Target, a DUF1259 domain-containing protein from Bacillales: MDNFNTLCQQFGQILNGKPDIENGICPVELNRDFPVTIQGRPVRGNIETEIMFENLDQNGYALNRGVTVILEKEVPYFVHTLVKNGIIISALHSNWLYTKPNILYINFQSVEPPLTFAHKVAEALSTLRLSR

Starting design, an 88-residue minibinder: MEKIKLTPEETEERTKFLLREVDQIMIALKVIIKYDKKQGKSPEEQGKTFVNASIDEAEGLIDTNNWDLDFDYEYYRQKLLDIVEKNK

Folding the sequences together gives this model.
Amino acid sequence: MDNFNTLCQQFGQILNGKPDIENGICPVELNRDFPVTIQGRPVRGNIETEIMFENLDQNGYALNRGVTVILEKEVPYFVHTLVKNGIIISALHSNWLYTKPNILYINFQSVEPPLTFAHKVAEALSTLRLSR
Amino acid sequence: MEKIKLTPEETEERTKFLLREVDQIMIALKVIIKYDKKQGKSPEEQGKTFVNASIDEAEGLIDTNNWDLDFDYEYYRQKLLDIVEKNK
């Protein structure tokens, strides 16, 4: 597993997040930089943006998965960036009612080298309103 | 099990919420189809899975609240699936 731990650290670096390695799974939790309320109450915890890989095989391929919290206006370009790079979009959905702003969740996946996936996701994340 | 009745205002607001979500699903689906076709891939499997999963999540979120809301999820599901079929 020395190769796995090295890849997982690099995966986190590419995504600008800290991986939480456990049992062949490399998850990276990310946060958005805008406030959200649910039923008028501010959210203080994670509202579920997580990018991961697992099941790394001997050929350097892994099962990669992600879920990203997203604003309605961000959907077209975020989806565009992922699909142009060959990432499968599996669902778009809401998790919470009465949110301000309106937020959605996009689930996506691939089977490919995890660092290749991380670069594609980092490109898509750069289209989001992460710092402004 | 007794459904929760909504006021006309609540019914309108909930319906608008669902329609906005369907619109976003449609927007994402069209991008998926565009790039699958550009890459020589049929959008049939990915597009169908995406539509079904997305509509199922939308219905599940609202149904757990047990509202007496007459929203035709199957109409919108089939409308989105027709887009996939037309582009296979």
């Amino acid at each position: 597993m020395d190769n796995f731990n090295t890849l997982c650290q690099q995966f986190g670096q590419i995504l600008n997040g800290k991986p939480d390695i456990e049992n062949g799974i490399c998850p990276v939790e990310l946060n958005r930089d805008f406030p959200v309320t649910i039923q008028g109450r501010p959210v203080r915890g994670n509202i579920e943006t997580e990018i991961m890989f697992e099941n790394l095989d001997q050929n350097g391929y892994a099962l990669n998965r992600g879920v990203t919290v997203i604003l309605e206006k961000e959907v077209p370009y975020f989806v565009h960036t992922l699909v142009k790079n060959g990432i499968i979009i599996s669902a778009l959905h809401s998790n919470w009612l009465y949110t301000k702003p309106n937020i959605l969740y996009i689930n996506f996946q691939s089977v490919e080298p995890p660092l290749t996936f991380a670069h594609k996701v980092a490109e898509a994340l750069s289209t989001l309103r992460l710092s402004r | 099990m007794e459904k929760i009745k909504l006021t006309p205002e609540e019914t309108e607001e909930r319906t608008k919420f669902l329609l906005r979500e369907v619109d976003q699903i449609m927007i994402a689906l069209k991008v998926i189809i565009k790039y699958d076709k550009k890459q020589g891939k049929s959008p049939e499997e990915q597009g169908k899975t995406f539509v079904n999963a997305s509509i199922d999540e939308a219905e599940g979120l609202i149904d757990t609240n047990n509202w007496d809301l007459d929203f035709d999820y199957e109409y919108y599901r089939q409308k989105l699936l027709d887009i996939v079929e037309k582009n296979k």

The site on the target has a helical face running from Glu72 to Lys84, a strand from Ile88 to His93 with Leu104 nearby, and a loop from Ser94 to Tyr98. Helix 1 of the binder spans the helical face and reaches the loop, while helix 2 follows the strand. Below, residues numbered 70 or higher are the target's, and the rest are the binder's.

Every structure here is computed, and every outcome is inferred from those models without any measurement. Each trial mutates the best design so far, called the reference, and is compared with it.

## Trial 1: A28F/N65D

Problem: What does A28F/N65D do to the starting design?

Solution: It is predicted to destabilize the complex greatly and is dropped. Ala28 in helix 1 rests against target Val79, and Asn65 in helix 2 grazes Leu97. The mutant cannot be placed reliably on the target. A phenyl ring may be too large for position 28, but the new aspartate could also contribute.

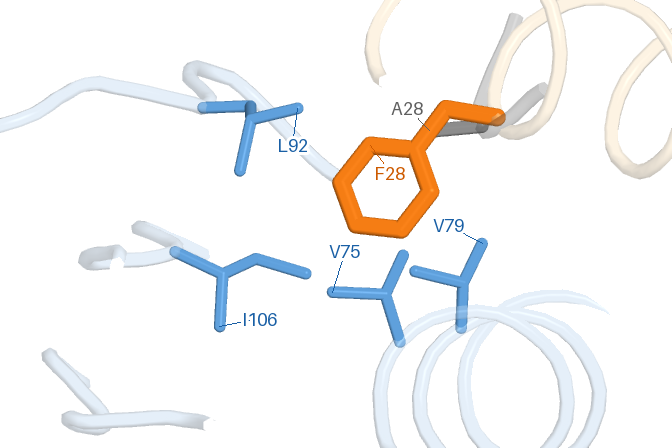
A28F beside target Val75, Val79, Leu92 and Ile106, with the old side chain gray, the new one orange and target residues blue. Only one of the repeated predictions is pictured each time, with dashes for its possible hydrogen bonds; the text counts only contacts that most of the models share.

## Trial 2: R14L

Problem: How does R14L, in helix 1, fare?

Solution: The predicted gain is large, and this becomes the reference. Arg14 lies against target Tyr98 and hydrogen-bonds to it. Leucine keeps only the packing, while binder Ile62 gains contact with Leu97. A compact nonpolar side chain probably suits this hydrophobic end of the loop better than a flexible, charged one.

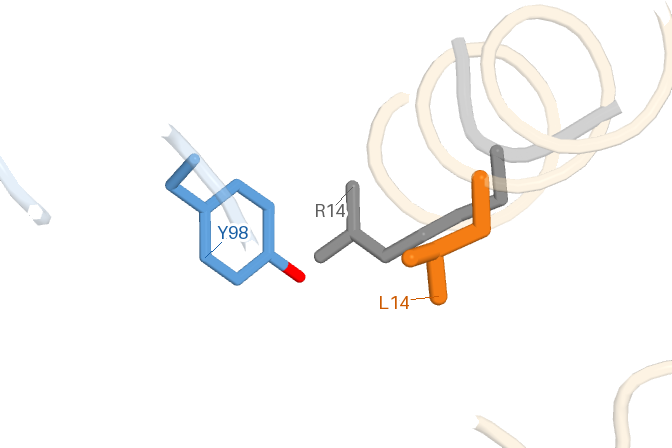
R14L beside target Tyr98.

## Trial 3: E13D/I25T

Problem: What follows from shortening two helix 1 side chains with E13D/I25T?

Solution: A predicted loss follows, so the reference stands. Glu13 reaches target Tyr98, whereas aspartate makes no lasting contact. Position 25 only brushes Leu92 either way. Binder Leu14 also loses Tyr98, Ile62 loses Leu97, and Gln46 loses its bond to the Ile89 backbone. A looser hold on the loop may be responsible.

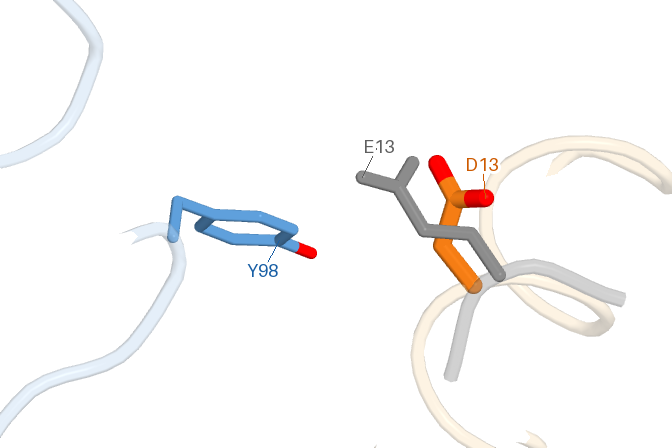
E13D beside target Tyr98.

## Trial 4: I27K/A28N

Problem: What happens when I27K/A28N makes helix 1 more polar?

Solution: The pair is predicted to destabilize the complex severely and is discarded. Ile27 sits against target Pro76, and Ala28 lightly meets Val75, Val79 and Leu92. No dependable arrangement emerges for the mutant. Polar groups would plausibly shed water here without finding partners, though neither mutation is tested alone.

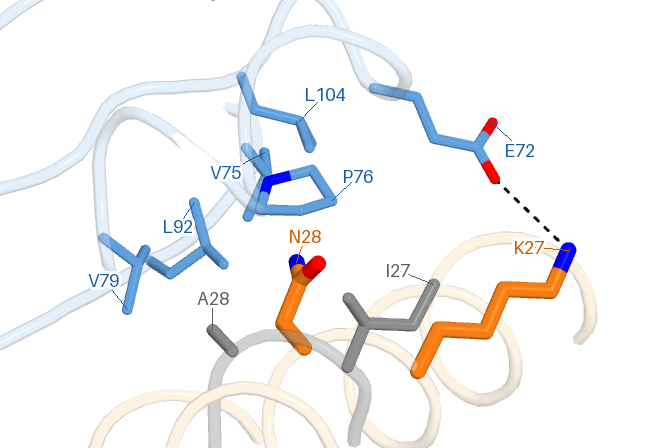
I27K/A28N with target Val75, Pro76, Val79 and Leu92.

## Trial 5: F50V

Problem: How does the complex respond to F50V, in helix 2?

Solution: The predicted loss is large, and Phe50 stays. Its ring covers Ile89, Ala91 and Leu92 on the target strand. With valine, the binder's placement becomes uncertain. Valine is probably too short to cover that surface, and its branching near the backbone is less suited to a helix.

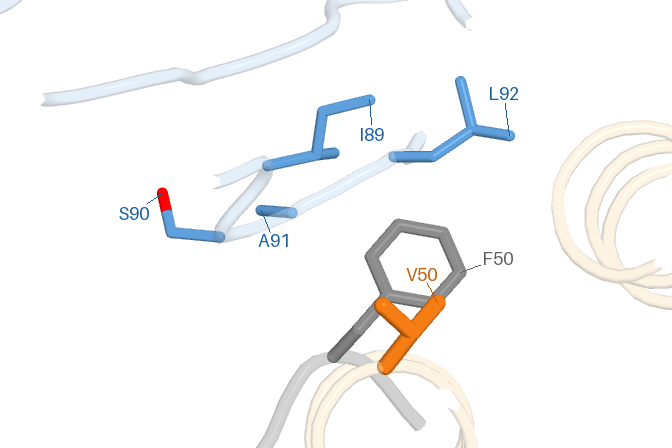
F50V with target Ile89, Ser90, Ala91 and Leu92.

## Trial 6: Q24V/S54N

Problem: What comes of Q24V/S54N, one mutation in each interface helix?

Solution: It is predicted to destabilize the complex and is not kept. Gln24 touches target Glu72, Leu92 and Leu104, but valine misses Glu72. Asn54 keeps serine's hydrogen bond to the Leu92 backbone and adds packing on Ala91 and Leu92. Binder Ala28 gains Val79 while Ile32 loses Ile89 and Gln39 loses its backbone bonds, suggesting that helix 1 shifts.

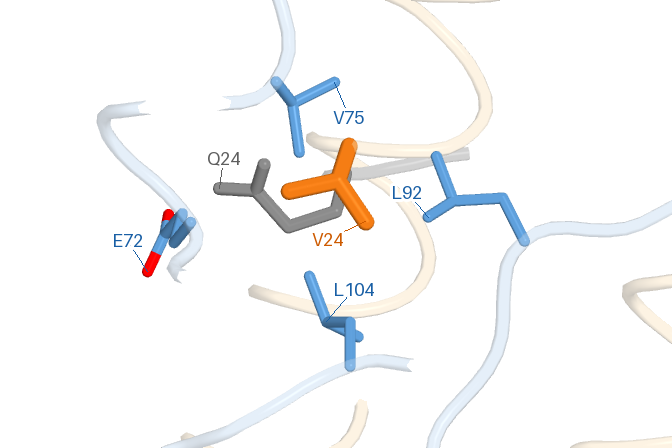
Q24V with target Glu72, Val75, Leu92 and Leu104.

## Trial 7: Y35E/L61H

Problem: How does Y35E/L61H compare with the reference?

Solution: It brings a predicted gain, and both mutations carry forward. In helix 1, Glu35 keeps tyrosine's hydrogen bond to target His80 and its packing on His80 and Val83, but not Lys84. In helix 2, Leu61 touches Ser94 and Leu97. Histidine also reaches Asn95 and Trp96, and hydrogen-bonds to Ser94 and the Asn95 backbone. Binder Leu14 and Phe17 lose Tyr98 and Ser94, respectively. Either mutation could supply the gain.

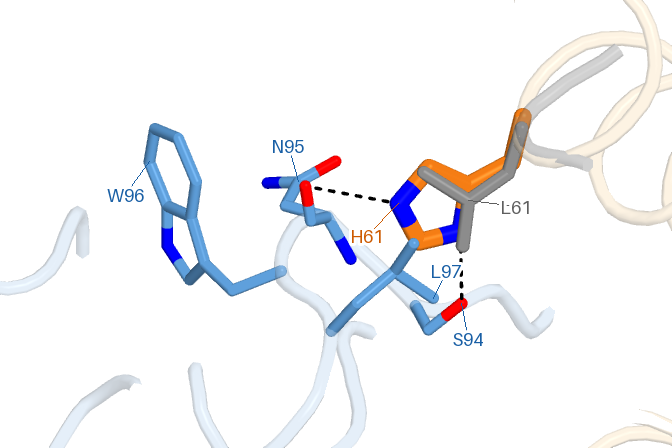
L61H with target Ser94, Asn95, Trp96 and Leu97.

## Trial 8: H61L/T64R

Problem: What if H61L/T64R restores leucine and adds an arginine to helix 2?

Solution: This is predicted to stabilize the complex and becomes the reference. Leu61 gives up histidine's hydrogen bonds but still touches target Ser94 and Leu97. Binder Leu14 and Phe17 recover their lost contacts, and Glu21 gains His93. Neither Thr64 nor Arg64 steadily touches the target, so contacts leave arginine's role unexplained. Extra hydrogen bonds do not necessarily mark the better design.

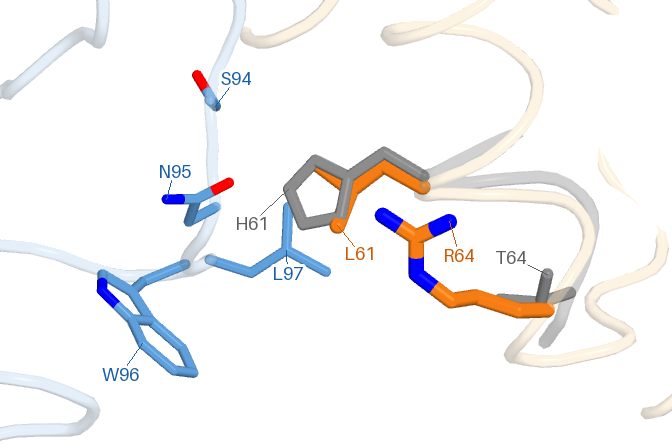
H61L/T64R with target Ser94, Asn95, Trp96 and Leu97.

## Trial 9: A28W/Q46H

Problem: What is the effect of adding rings through A28W/Q46H?

Solution: A large predicted loss rules the pair out. Where Ala28 makes only light contact, tryptophan presses on target Ile70, Val75, Val79, Ile89, Leu92 and Ile106. His46 in helix 2 keeps Ile88 and bonds to the Ile89 backbone. However, binder Glu21 loses His93 and its Ser94 backbone bond, and Gln24 loses Leu92. The bulky ring may lever helix 1 away from the strand.

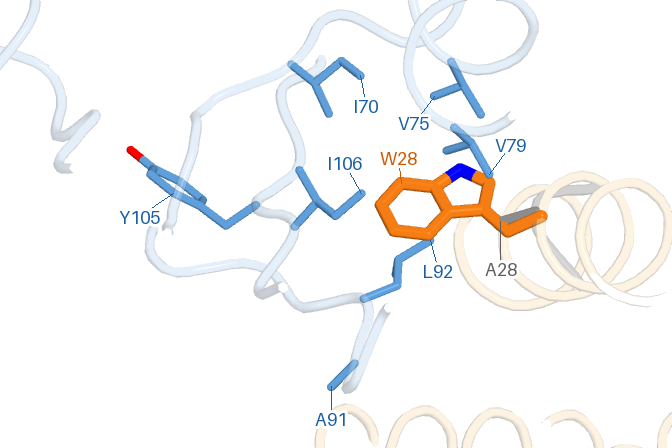
A28W with target Ile70, Val75, Val79, Leu92 and Ile106.

## Trial 10: E21D/T49R

Problem: Where does E21D/T49R leave the design?

Solution: Predicted stability is about the same, and the reference stays. Glu21 in helix 1 touches target His93 and bonds to both the side chain and backbone of Ser94. The shorter aspartate keeps only the side-chain bond. Position 49 in helix 2 skims Ser90 either way. Binder Leu14, Gln24 and Gln46 also lose contacts, so the contacts do not explain the tie.

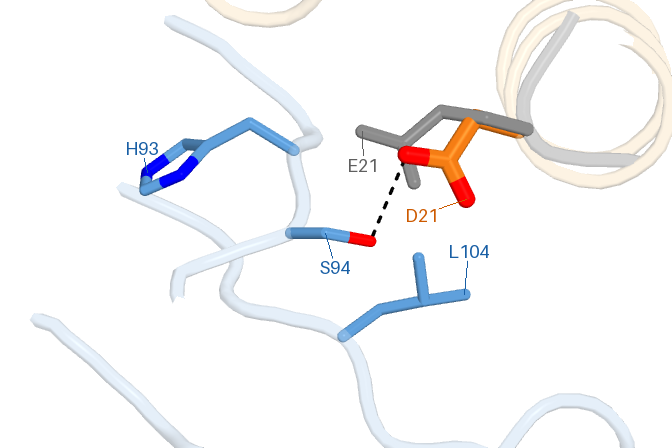
E21D with target His93, Ser94 and Leu104.

## Trial 11: V31I

Problem: What does V31I do in helix 1?

Solution: The prediction is essentially unchanged, so Val31 remains. Both side chains lie against target Pro76, Val79 and His80. This patch seems to have room for an extra carbon without rewarding it.

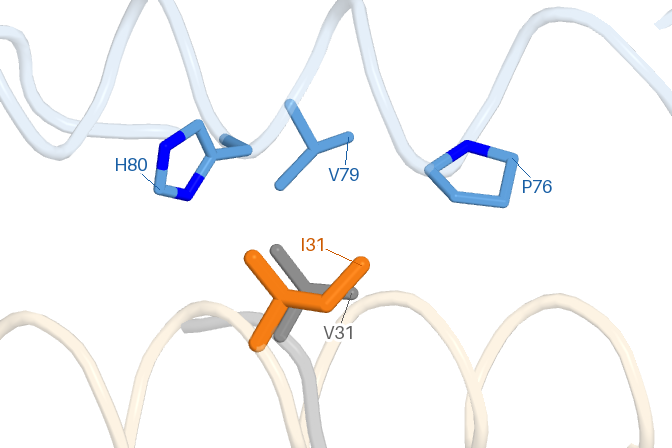
V31I with target Pro76, Val79 and His80.

## Trial 12: Q39M

Problem: How does Q39M, late in helix 1, fare?

Solution: It is predicted to be neutral and is not adopted. Gln39 hydrogen-bonds to the backbone of target Val83 and Lys84, whereas methionine packs against those residues. One kind of contact appears to compensate for the other.

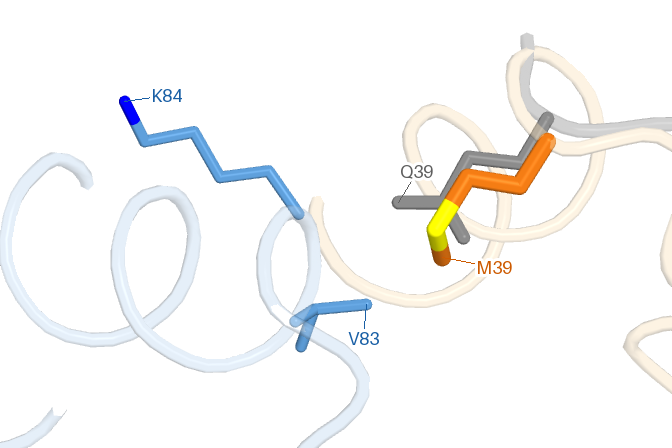
Q39M with target Val83 and Lys84.

## Trial 13: K16E/Q46I

Problem: What follows from K16E/Q46I?

Solution: Neither gain nor loss is predicted, and the reference holds. Position 16 in helix 1 has no persistent target contact with either charge. Ile46 leans on target Ile88 as glutamine does, suggesting that this contact needs no amide.

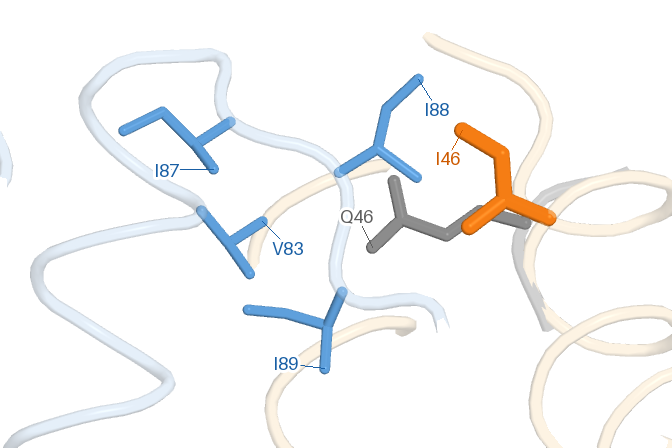
Q46I with target Val83, Ile87, Ile88 and Ile89.

## Trial 14: E21K/Q46L

Problem: How does the complex respond to E21K/Q46L?

Solution: The mutations are predicted to destabilize it and are dropped. Lys21 still touches and bonds to target Ser94, but lacks glutamate's backbone bond and His93 contact. Leu46 keeps Ile88. Binder Glu57 gains bonds to the loop backbone, while Gln24 loses Leu92 and Leu61 loses Ser94. Asp21 forfeits the same glutamate contacts in a neutral trial, so lysine's charge or length is a likelier cause.

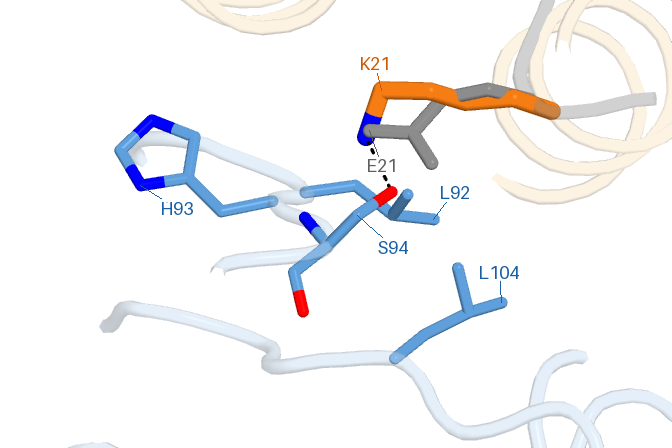
E21K with target Leu92, His93, Ser94 and Leu104.

## Trial 15: F50I

Problem: What happens on the target strand with F50I?

Solution: The result is a predicted loss, so Phe50 is retained. Isoleucine keeps target Ile89 and Ala91 but misses Leu92, and binder Glu21 loses His93 and its Ser94 backbone bond. The loss is milder than with valine, consistent with a need for hydrophobic reach.

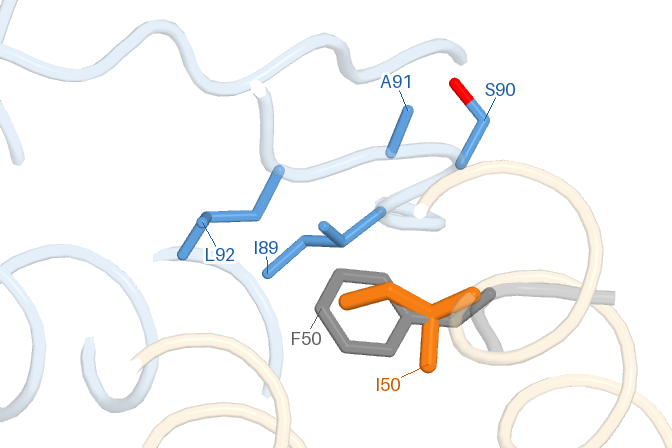
F50I with target Ile89, Ser90, Ala91 and Leu92.

## Trial 16: T49N/W67I

Problem: What comes of T49N/W67I?

Solution: The pair is predicted to stabilize the complex, giving a new reference. Position 49 still only skims target Ser90. Trp67, in a binder loop, rests on Leu97, which isoleucine merely grazes. Meanwhile binder Asn65 gains Leu97 and Leu61 gains Asn95. Removing the large ring may let helix 2 settle against the target loop, though T49N could contribute.

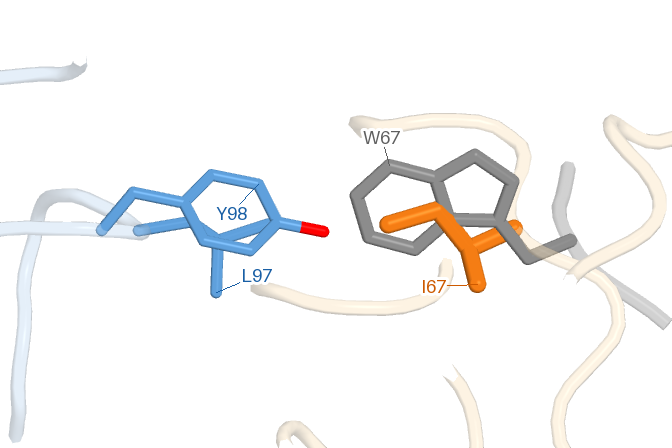
W67I with target Leu97 and Tyr98.

## Trial 17: E35G/Q46F

Problem: How does E35G/Q46F compare with the reference?

Solution: The two are predicted to be about level, and neither mutation is kept. Glu35 now lies against target Val83 and Lys84, while glycine hardly reaches Val83. Phe46 keeps Ile88 but lacks glutamine's bond to the Ile89 backbone. Binder Gln39 adds packing on Lys84, which may offset part of what is removed.

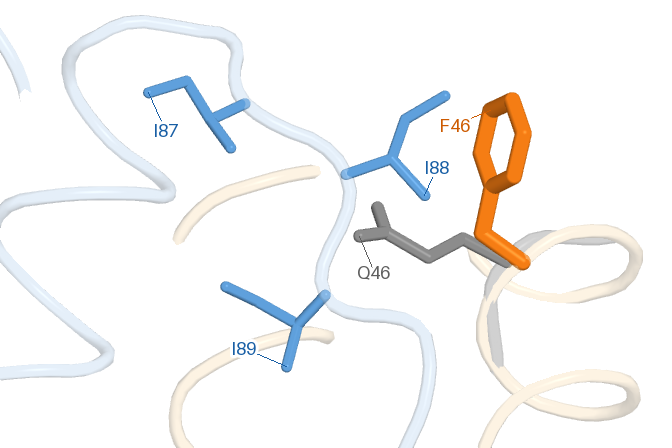
Q46F with target Ile87, Ile88 and Ile89.

## Trial 18: Q24M/Q39W

Problem: What if Q24M/Q39W replaces two glutamines in helix 1?

Solution: Predicted stability holds steady, and the reference stands. Met24 keeps target Glu72, Leu92 and Leu104 and adds Val75. Trp39 loses the backbone bonds to Val83 and Lys84 and only brushes Lys84. The effects may cancel, or both may be small.

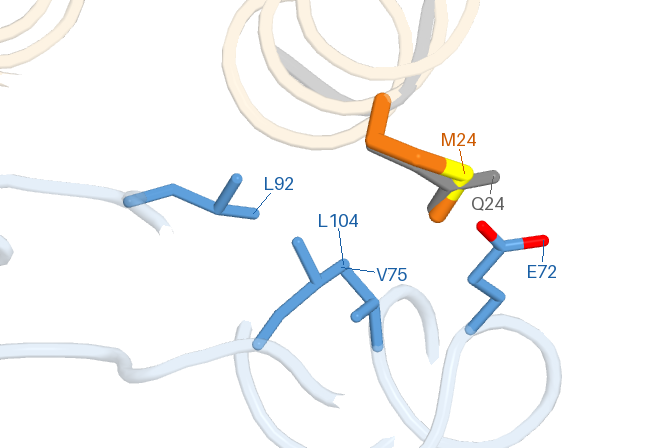
Q24M with target Glu72, Val75, Leu92 and Leu104.

## Trial 19: F17K

Problem: What does F17K do in helix 1?

Solution: No clear change is predicted, so Phe17 stays. Its ring rests on target Ser94 and Leu97. Lysine keeps Leu97 and hydrogen-bonds to Ser94 and Asn102, while binder Glu21 gains Leu104 and Ile25 gains Leu92. Lysine's carbon chain and polar tip together seem to substitute for the ring.

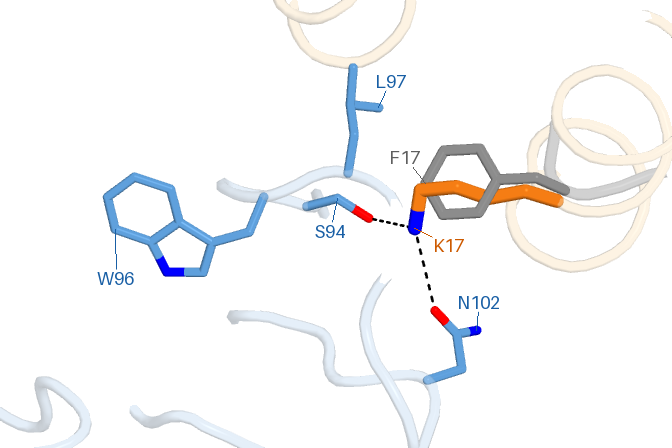
F17K with target Ser94, Trp96, Leu97 and Asn102.

## The final design

The best design is the reference from trial 16. It carries R14L/Y35E/T49N/T64R/W67I and shows a large predicted gain over the start, with a confidently modelled interface.

Final sequence: MEKIKLTPEETEELTKFLLREVDQIMIALKVIIKEDKKQGKSPEEQGKNFVNASIDEAEGLIDRNNIDLDFDYEYYRQKLLDIVEKNK

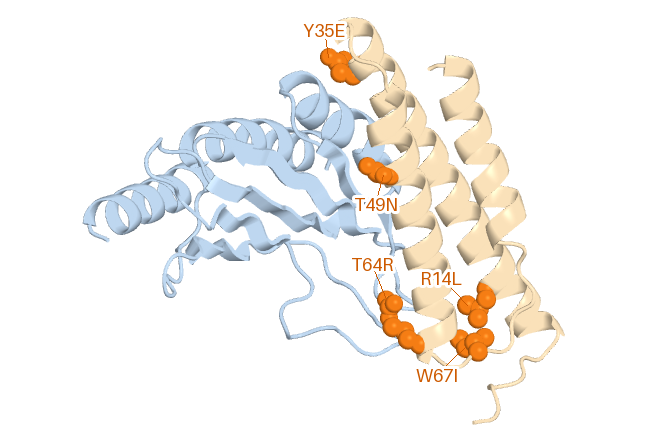
The whole final complex, with the target pale blue, the binder pale orange and side chains that differ from the start as orange spheres.

## What this target wants

Along the target strand, the predictions favor a large hydrophobic side chain at binder position 50, with phenylalanine ahead of isoleucine and far ahead of valine. Nearby, Ser54 bonds to the Leu92 backbone. An acidic residue appears preferable at 21, facing Ser94, as does a long side chain such as glutamine or methionine at 24, though both inferences rest on paired mutations.

At the target loop, the predictions favor nonpolar cover for Leu97 and Tyr98. Leucine at binder position 14 has the clearest support. Glu13, Leu61 and Ile67 belong to the favored combination, although none is tested alone. Position 17 accepts phenylalanine or lysine.

On the target's helical face, the models favor nonpolar residues at binder positions 27 and 31 and a small one at 28. Positions 35, 39 and 46 tolerate varied chemistry. The predictions argue against shrinking Phe50 and, less directly, against a positive charge at 21 or enlarging Ala28. Every pair that replaces this alanine gives a large predicted loss, even when the new side chain touches more of the target.